The target is a DUF4443 domain-containing protein from Thermofilum, shown here as a sequence that may be just one domain of it. Its site brings together helices, strands and the loops between them. The binder is a nanobody of 114 residues, with both chains numbered sequentially rather than by an antibody scheme.

Target sequence: MSTGSSKTYLSFLLFLYVSGGYVSRKTLSSELGLGEGVVRSHLRFLNERGLVRSVRAGNALTDSGRNGVRGLLEAMSAKRLGLAPAWELNAREAVYVLLHGYPPAENVVKLRDEAVREGADGAVIAVFDGGKFRLPPGGEDLCSYAPRLCGEVLGEAEEEDCLLVVFGERLGAAVKGLVGILLSEKAPWRPSLLESLELLLRS

Starting nanobody: QVQLVESGGGLVQAGGSLRLSCAASGSTISSDSMGWYRQAPGKQRELVAAILINGIIKYADSVKGRFTLSRDNAKNTVYLQMNSLKPEDTAVYYCNVKSVRSYWGQGTQVTVSS

Co-folded model of the target and the binder:
């Protein structure tokens, strides 16, 4: 059975998902801040479950692996997972998810801190309210700061949707930060996501 | 690496109909958000209709009941049936596929004369 943590496996799955192609073990190691032996063992585990294919060009999600990630997105009522124009956030790399359900306001700072603890430079957690993505606590319109990102999601947004944007020096760091938020004890999405992830990794 | 090929635009009189098509080649179209946006001269690009990841179809208020979005997964093609066209529907219509990255077609002109 699995010996790895749910957080680490989700980071592998989401990183490979947003990368979209083959990624070497060396790149996975540097992006995710993991030793190459740890990367090898995790890739072996995912390969044995048919979620990852390893070839000369590197490692990629299989069709089953991509469908598995989509199942995780559905479990947390996510509408989009994508790459954001990081330069709008003064960053090199950024990843976002648009999903239904906004965390209680008192947890927003703690969730951003979890992303930073995992290696991200920061995170933005905005609620869609009255036709705008609003930043706590002042309610500023995110689209004033990040108009291109907003252009990607605004047409699909609905009231009470949450836009999570995590940014950092490396895509892997941004992904780890996002995973930190999604699996936080303070996240409303954690129970459904964790259950689905455990089922995906068991099979 | 996704390429989108749009067709079906043209000139039509008010009250008429057009059907736009967008054929995709390359990676996965069936698994992500896909649909149509439009841009009239001097205006911002706006959503017309999209199929979201969860299969729900979202329409702009201005087109509800007149436009119908559909998808043929076997042909990797999405369609926009536009009925009861009005002069204000005049715009360049862009096919869009949103996965991890966003892909856009070249646009097709729709002109509705009064």
């Amino acid at each position: 059975m699995s010996t790895g943590s749910s957080k680490t496996y989700l980071s592998f799955l989401l990183f490979l998902y947003v990368s979209g192609g083959y990624v070497s073990r060396k790149t996975l190691s540097s992006e995710l801040g993991l030793g190459e032996g740890v990367v090898r063992s995790h890739l072996r585990f995912l390969n044995e479950r048919g979620l990852v294919r390893s070839v000369r060009a590197g490692n990629a999600l299989t069709d089953s692996g991509r469908n598995g990630v989509r199942g995780l997105l559905e479990a947390m009522s996510a509408k989009r997972l994508g790459l954001a124009p990081a330069w709008e956030l003064n960053a090199r790399e950024a990843v976002y998810v648009l999903l239904h359900g906004y965390p209680p306001a008192e947890n927003v700072v703690k969730l951003r801190d979890e992303a930073v603890r995992e290696g991200a430079d920061g995170a933005v957690i905005a609620v869609f309210d009255g036709g705008k993505f609003r930043l706590p606590p002042g309610g500023e319109d995110l689209c004033s700061y990040a108009p291109r990102l907003c252009g990607e999601v605004l047409g699909e947004a609905e009231e009470e949707d949450c836009l999570l944007v995590v940014f950092g020096e490396r895509l892997g760091a941004a992904v780890k930060g996002l995973v930190g938020i999604l699996l936080s004890e303070k996240a409303p999405w954690r129970p459904s996501l964790l259950e689905s992830l455990e089922l995906l990794l068991r099979s | 690496q996704v390429q989108l090929v749009e067709s079906g635009g043209g000139l039509v009189q008010a009250g008429g109909s057009l059907r736009l098509s967008c054929a995709a080649s390359g990676s996965t179209i069936s698994s992500d958000s896909m649909g149509w946006y439009r841009q009239a001269p001097g205006k911002q690009r706006e959503l017309v209709a999209a199929i979201l990841i969860n299969g729900i179809i979202k329409y702009a208020d201005s087109v509800k009941g007149r436009f119908t979005l559909s998808r043929d997964n076997a042909k990797n093609t999405v369609y926009l049936q536009m009925n009861s066209l009005k002069p204000e529907d005049t715009a360049v219509y862009y096919c869009n596929v949103k996965s991890v990255r966003s892909y856009w077609g070249q646009g097709t002109q729709v002109t509705v004369s009064s």

Every structure and binding effect described here is a computational prediction, not a measurement. Each trial makes one or two swaps in the binder and is compared with the working design, the best so far. At first that is the starting nanobody, which has no reliable modelled position on the target.

True or false: S33A with V100E would boost the binder's affinity for the target.

False; predicted affinity goes down. The swaps remove a hydroxyl from CDR1 and put a charge in place of a greasy CDR3 side chain. Neither version docks convincingly, so contacts cannot explain the drop. Both swaps are discarded.

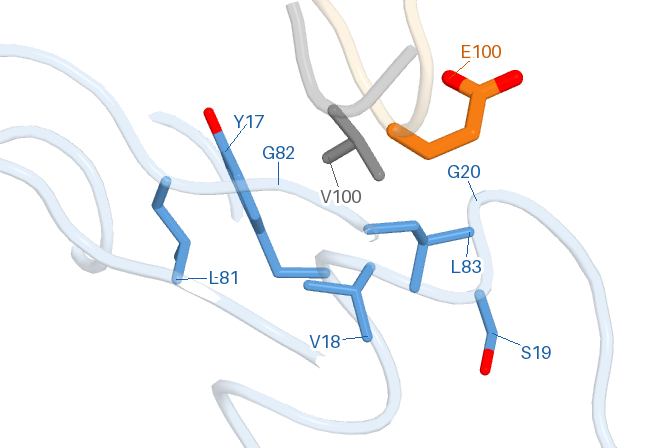
V100E near target Tyr17, Val18 and Leu83, with the old side chain gray, the new one orange and target residues blue. These views use one predicted model apiece and draw its polar contacts as dashes; the text goes by what most predictions agree on, which may be fewer bonds.

True or false: relative to the working design, R101F would favor binding.

False; it is predicted to disfavor binding. An aromatic ring replaces a flexible, positive side chain in CDR3. With no trustworthy pose before or after, the cause is unclear. Binder Arg101 stays.

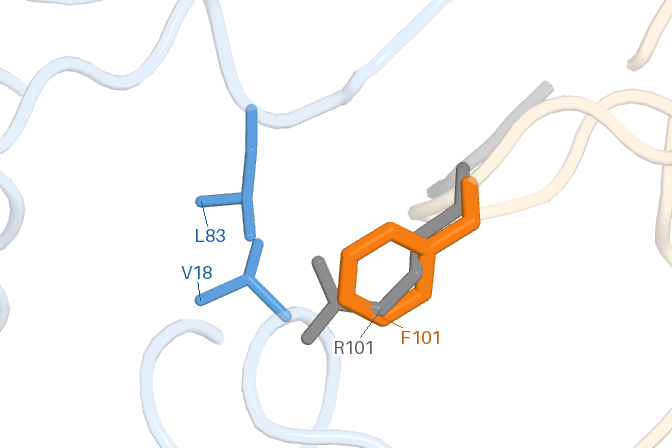
R101F beside target Val18 and Leu83.

Is I29D with S31Y likely to make the binder stickier?

Yes, the prediction is stickier, and the binder now settles into a definite pose. Yet neither new CDR1 residue, Asp29 or Tyr31, holds a steady contact with the target. The benefit may be indirect, perhaps through loop shape, and cannot be assigned to either swap. Both enter the working design.

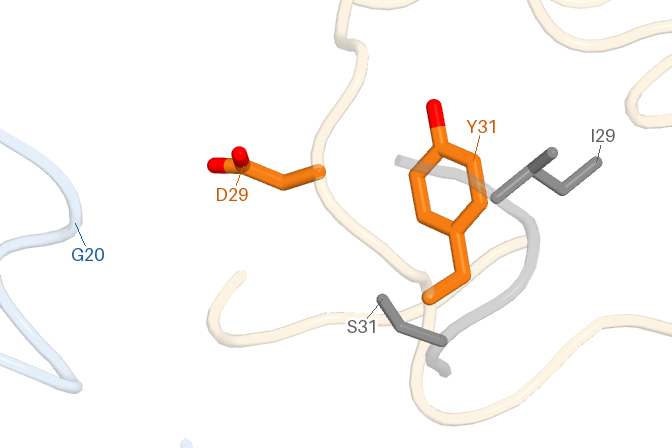
S31Y and I29D with target Gly20, the old binder laid onto the new pose.

Does S30P with V100I tend to improve or spoil binding?

It tends to spoil predicted binding. In CDR1, Ser30 hydrogen-bonds to target Arg70 through both side chain and backbone, whereas Pro30 has no lasting contact. In CDR3, Ile100 does what Val100 does, resting against target Tyr17, Val18 and Leu83 and sharing a backbone hydrogen bond with Leu83. Proline's stiffness or isoleucine's bulk could be responsible. Although binder Lys58 picks up contact with target Gly155, neither swap is kept.

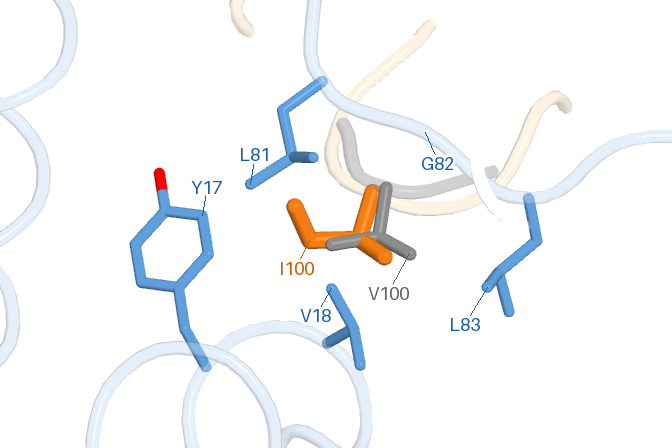
V100I among target Tyr17, Val18, Leu81, Gly82 and Leu83.

What happens to binding if we go with S102H?

Modelled binding gets much weaker. Ser102 in CDR3 hydrogen-bonds to target Glu152, and with histidine there the binder no longer docks reliably. The position seems to suit a small, neutral hydroxyl far better than a ring, so serine remains.

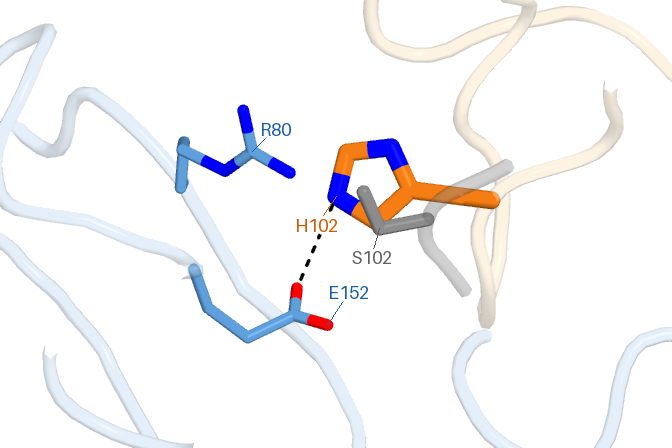
S102H near target Arg80 and Glu152.

If the binder carried I53L and S99N, would its binding get stronger?

Yes, it is expected to get stronger. Ile53 in CDR2 lies against target Arg70 alone, while Leu53 also reaches Leu73 and Lys79. Leucine branches farther from the backbone, which may help it fit these nonpolar surfaces, including the lysine's carbon stem. In CDR3, Asn99 keeps the backbone hydrogen bond that Ser99 makes to target Arg80, and binder Lys98 gains a salt bridge with target Glu156. The swaps are not tested apart, and both carry forward.

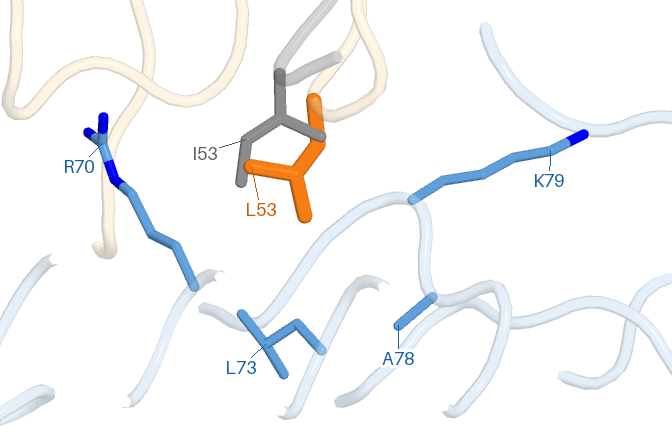
I53L with target Arg70, Leu73, Ala78 and Lys79.

True or false: D32N would raise the binder's affinity.

False; computed affinity falls sharply. Asp32 in CDR1 hydrogen-bonds to target Tyr17 and forms a salt bridge with Arg70. Asparagine has almost the same shape but no charge, and with it the pose becomes uncertain. That points to the negative charge as an anchor, and Asp32 is retained.

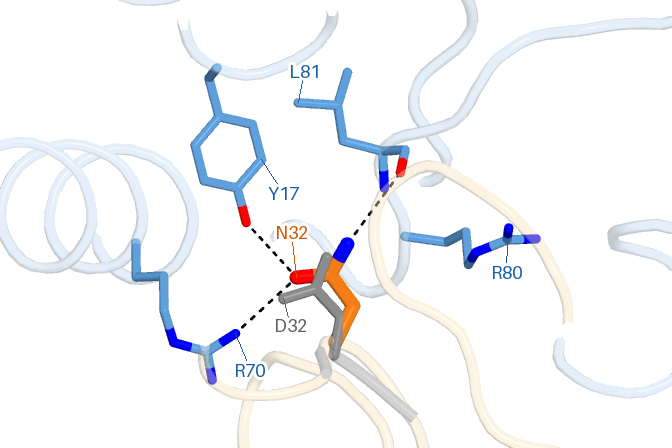
D32N among target Tyr17, Arg70, Arg80 and Leu81.

True or false: compared with the working design, V100A would favor binding.

True, as modelled. Val100 in CDR3 leans on target Tyr17 and Val18. Ala100 gives up Tyr17 but keeps Val18 and the backbone hydrogen bond with Leu83. A smaller side chain may let that backbone pairing sit more comfortably, which would fit the earlier setbacks involving isoleucine and glutamate, though each came with another swap. Ala100 is adopted.

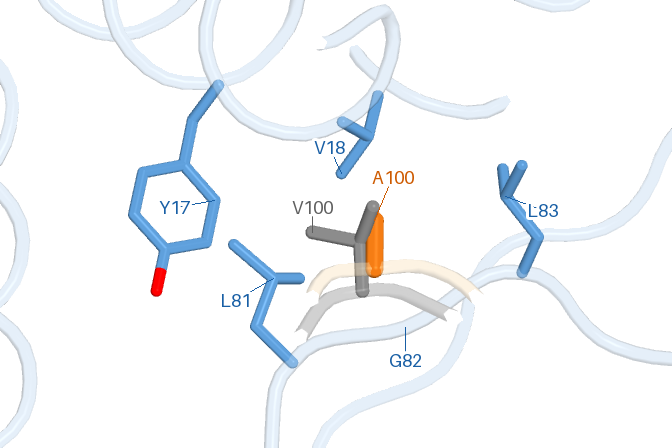
V100A beside target Tyr17, Val18, Leu81, Gly82 and Leu83.

Is K98S likely to make the binder stickier toward the target?

No, it is predicted to be less sticky. Lys98 in CDR3 lies along target Arg80 and forms a salt bridge with Glu156, whereas the short, uncharged Ser98 only grazes Arg80. Binder Asn99 also loses its bond to Arg80, and Leu53 its contact with Arg70. New contacts appear, from binder Tyr37 to target Glu156 and from binder Leu52 and Leu53 to target Lys79, but they apparently cannot replace lysine's reach and charge. Lys98 stays.

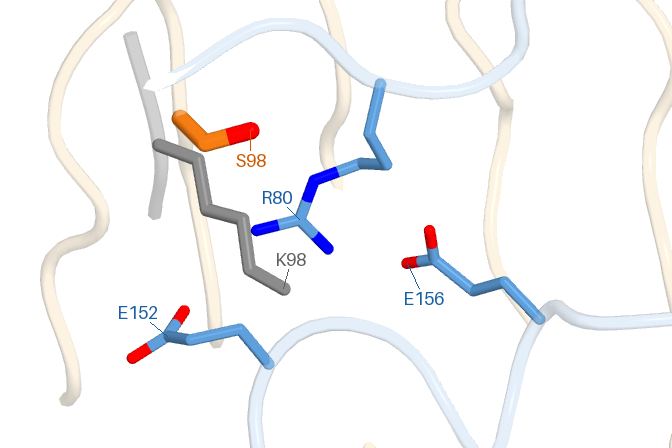
K98S with target Arg80, Glu152 and Glu156.

Does S102D tend to help or harm binding?

It tends to harm predicted binding severely. The hydrogen bond from binder Ser102 to target Glu152 goes, along with any dependable pose. Aspartate normally cannot donate that bond and probably repels the glutamate. As with histidine, the serine is kept instead.

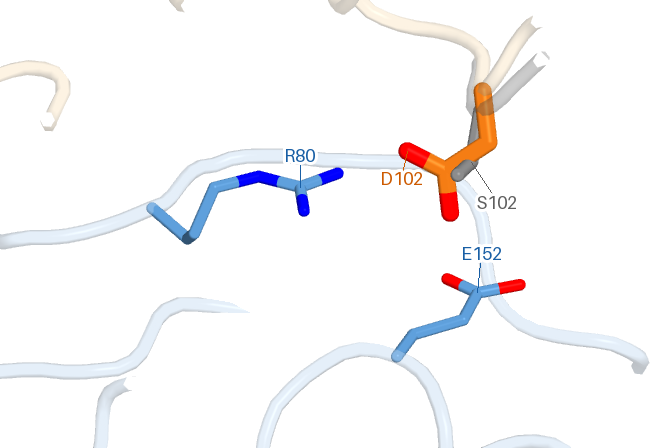
S102D near target Arg80 and Glu152.

What happens to binding with S30G?

It improves in the model. Gly30 gives up both of Ser30's hydrogen bonds to target Arg70 and makes no steady contact itself. Its CDR1 neighbor Asp29, however, now nestles against target Gly20 and hydrogen-bonds to Arg66 and to the backbone of Gly21. Glycine's flexibility plausibly lets the loop turn into this position, as proline might not. The working design takes Gly30.

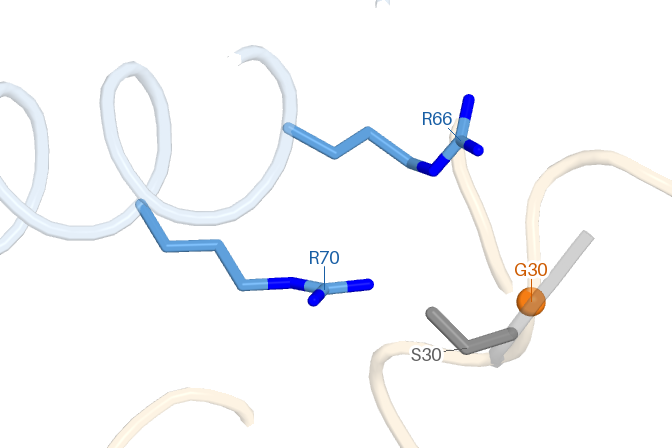
S30G with target Arg66 and Arg70.

If the binder carried D29T and N99Q, would it bind more strongly?

No, binding is expected to weaken. Binder Asp29 has a salt bridge with target Arg66 as well as its contacts with Gly20 and Gly21. Thr29 hydrogen-bonds to Arg66 and Arg70 but loses the charge pairing and both glycines. Gln99 preserves the backbone bond to target Arg80. Elsewhere, binder Ser33 gains a hydrogen bond to target Glu156, while binder Arg101 loses its bonds to the backbone of target Val18 and Ser19. The missing charge is a plausible cause, though not an isolated one. Both swaps are dropped.

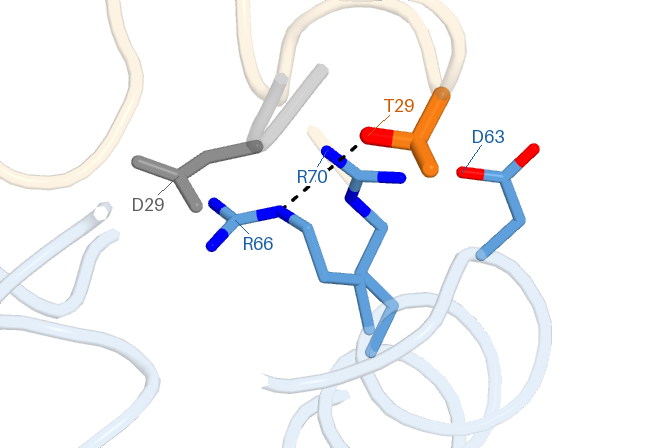
D29T with target Asp63, Arg66 and Arg70, the old binder laid onto the new pose.

True or false: D29N with D32E would boost affinity.

False; predicted affinity drops a long way. Binder Asn29 still touches target Arg66 and gains a backbone bond to Arg70, but loses the salt bridge and the contacts with Gly20 and Gly21. Glu32 keeps Asp32's bonds to target Tyr17 and Arg70 and presses against both. Binder Gly30, Ser33 and Leu53 add contacts too, so more contacts need not mean a better design. The lost charge at 29, the longer side chain at 32, or both may be at fault. The two aspartates remain.

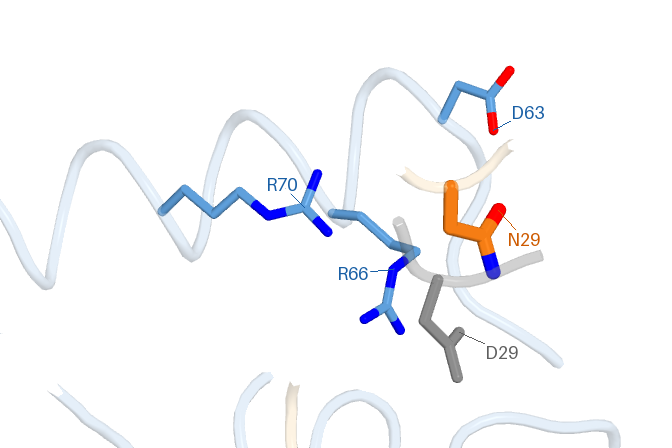
D29N with target Asp63, Arg66 and Arg70, the old binder laid onto the new pose.

True or false: relative to the working design, K98E with R101D would favor binding.

False; it is predicted to disfavor binding strongly, leaving no credible pose. Both swaps turn a positive CDR3 residue negative. Lys98 pairs with target Glu156, which a glutamate would probably repel. Arg101 rests on target Leu83 and donates hydrogen bonds to the backbone of Val18 and Ser19, a poor role for aspartate. Their shares of the loss are unknown, and neither swap is kept.

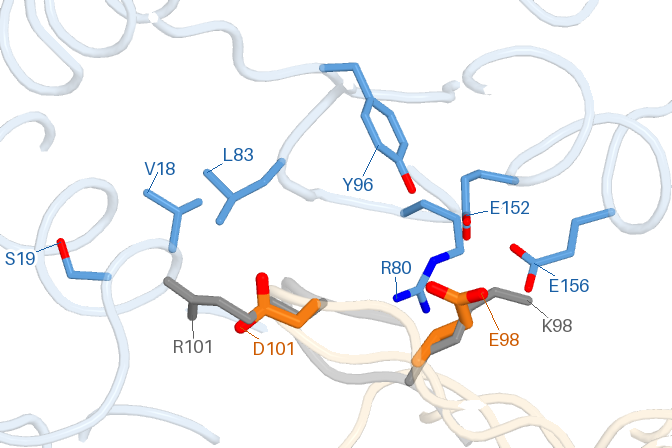
R101D and K98E with target Val18, Ser19, Arg80, Leu83, Glu152 and Glu156, the variant laid onto the earlier design's pose.

Is Y31F with S33N likely to make the binder stickier?

Yes, it is computed to be stickier. In CDR1, Phe31 only brushes target Arg70, just as Tyr31 does. Ser33 scarcely reaches target Arg80 and Glu156, but the longer Asn33 hydrogen-bonds to both Glu156 and the backbone of Lys79. Binder Leu52 and Leu53 gain packing and a backbone bond, respectively, with target Lys79, and binder Asp32 settles against target Tyr17. In exchange, Leu53 leaves Arg70 and Arg101 loses its bonds to Val18 and Ser19. The contacts suggest Asn33 matters more, though no variant separates the two. Both are kept.

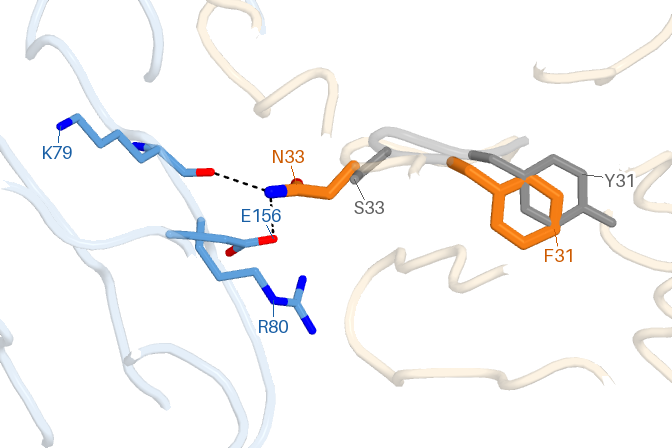
S33N and Y31F with target Lys79, Arg80 and Glu156.

This working design is the best overall. It carries I29D, S30G, S31F, S33N, I53L, S99N and V100A, has a confidently modelled interface, and is predicted to bind far better than the start.

Final nanobody: QVQLVESGGGLVQAGGSLRLSCAASGSTDGFDNMGWYRQAPGKQRELVAAILLNGIIKYADSVKGRFTLSRDNAKNTVYLQMNSLKPEDTAVYYCNVKNARSYWGQGTQVTVSS

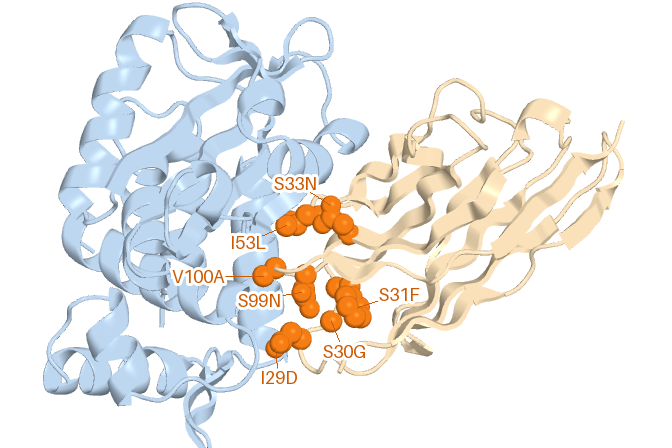
The whole final complex, with the target pale blue, the binder pale orange and side chains that differ from the start as orange spheres.

So what does this target want from a binder?

The predictions favor matched charges: binder Asp29 and Asp32 facing target Arg66 and Arg70, and binder Lys98 and Lys58 facing target Glu156 and Glu158. They also favor backbone hydrogen bonds along the target stretch from Ala78 to Leu83, supplied by binder Asn54, Leu53, Asn99 and Ala100, with the amide of Asn33 linking target Lys79 and Glu156. Nonpolar contact comes from binder Leu47, Leu52 and Leu53, and from the stem of Arg101 on target Leu83. Small residues fare best at three binder positions: flexible glycine at 30, alanine at 100 and serine at 102.

The clearest things to avoid, by these predictions, are neutralizing Asp32, trimming Lys98 to serine, putting histidine or aspartate at 102, and reversing the charges at 98 and 101 together. Replacing Asp29 with a neutral residue also looks unfavorable, although it is only tried alongside other swaps.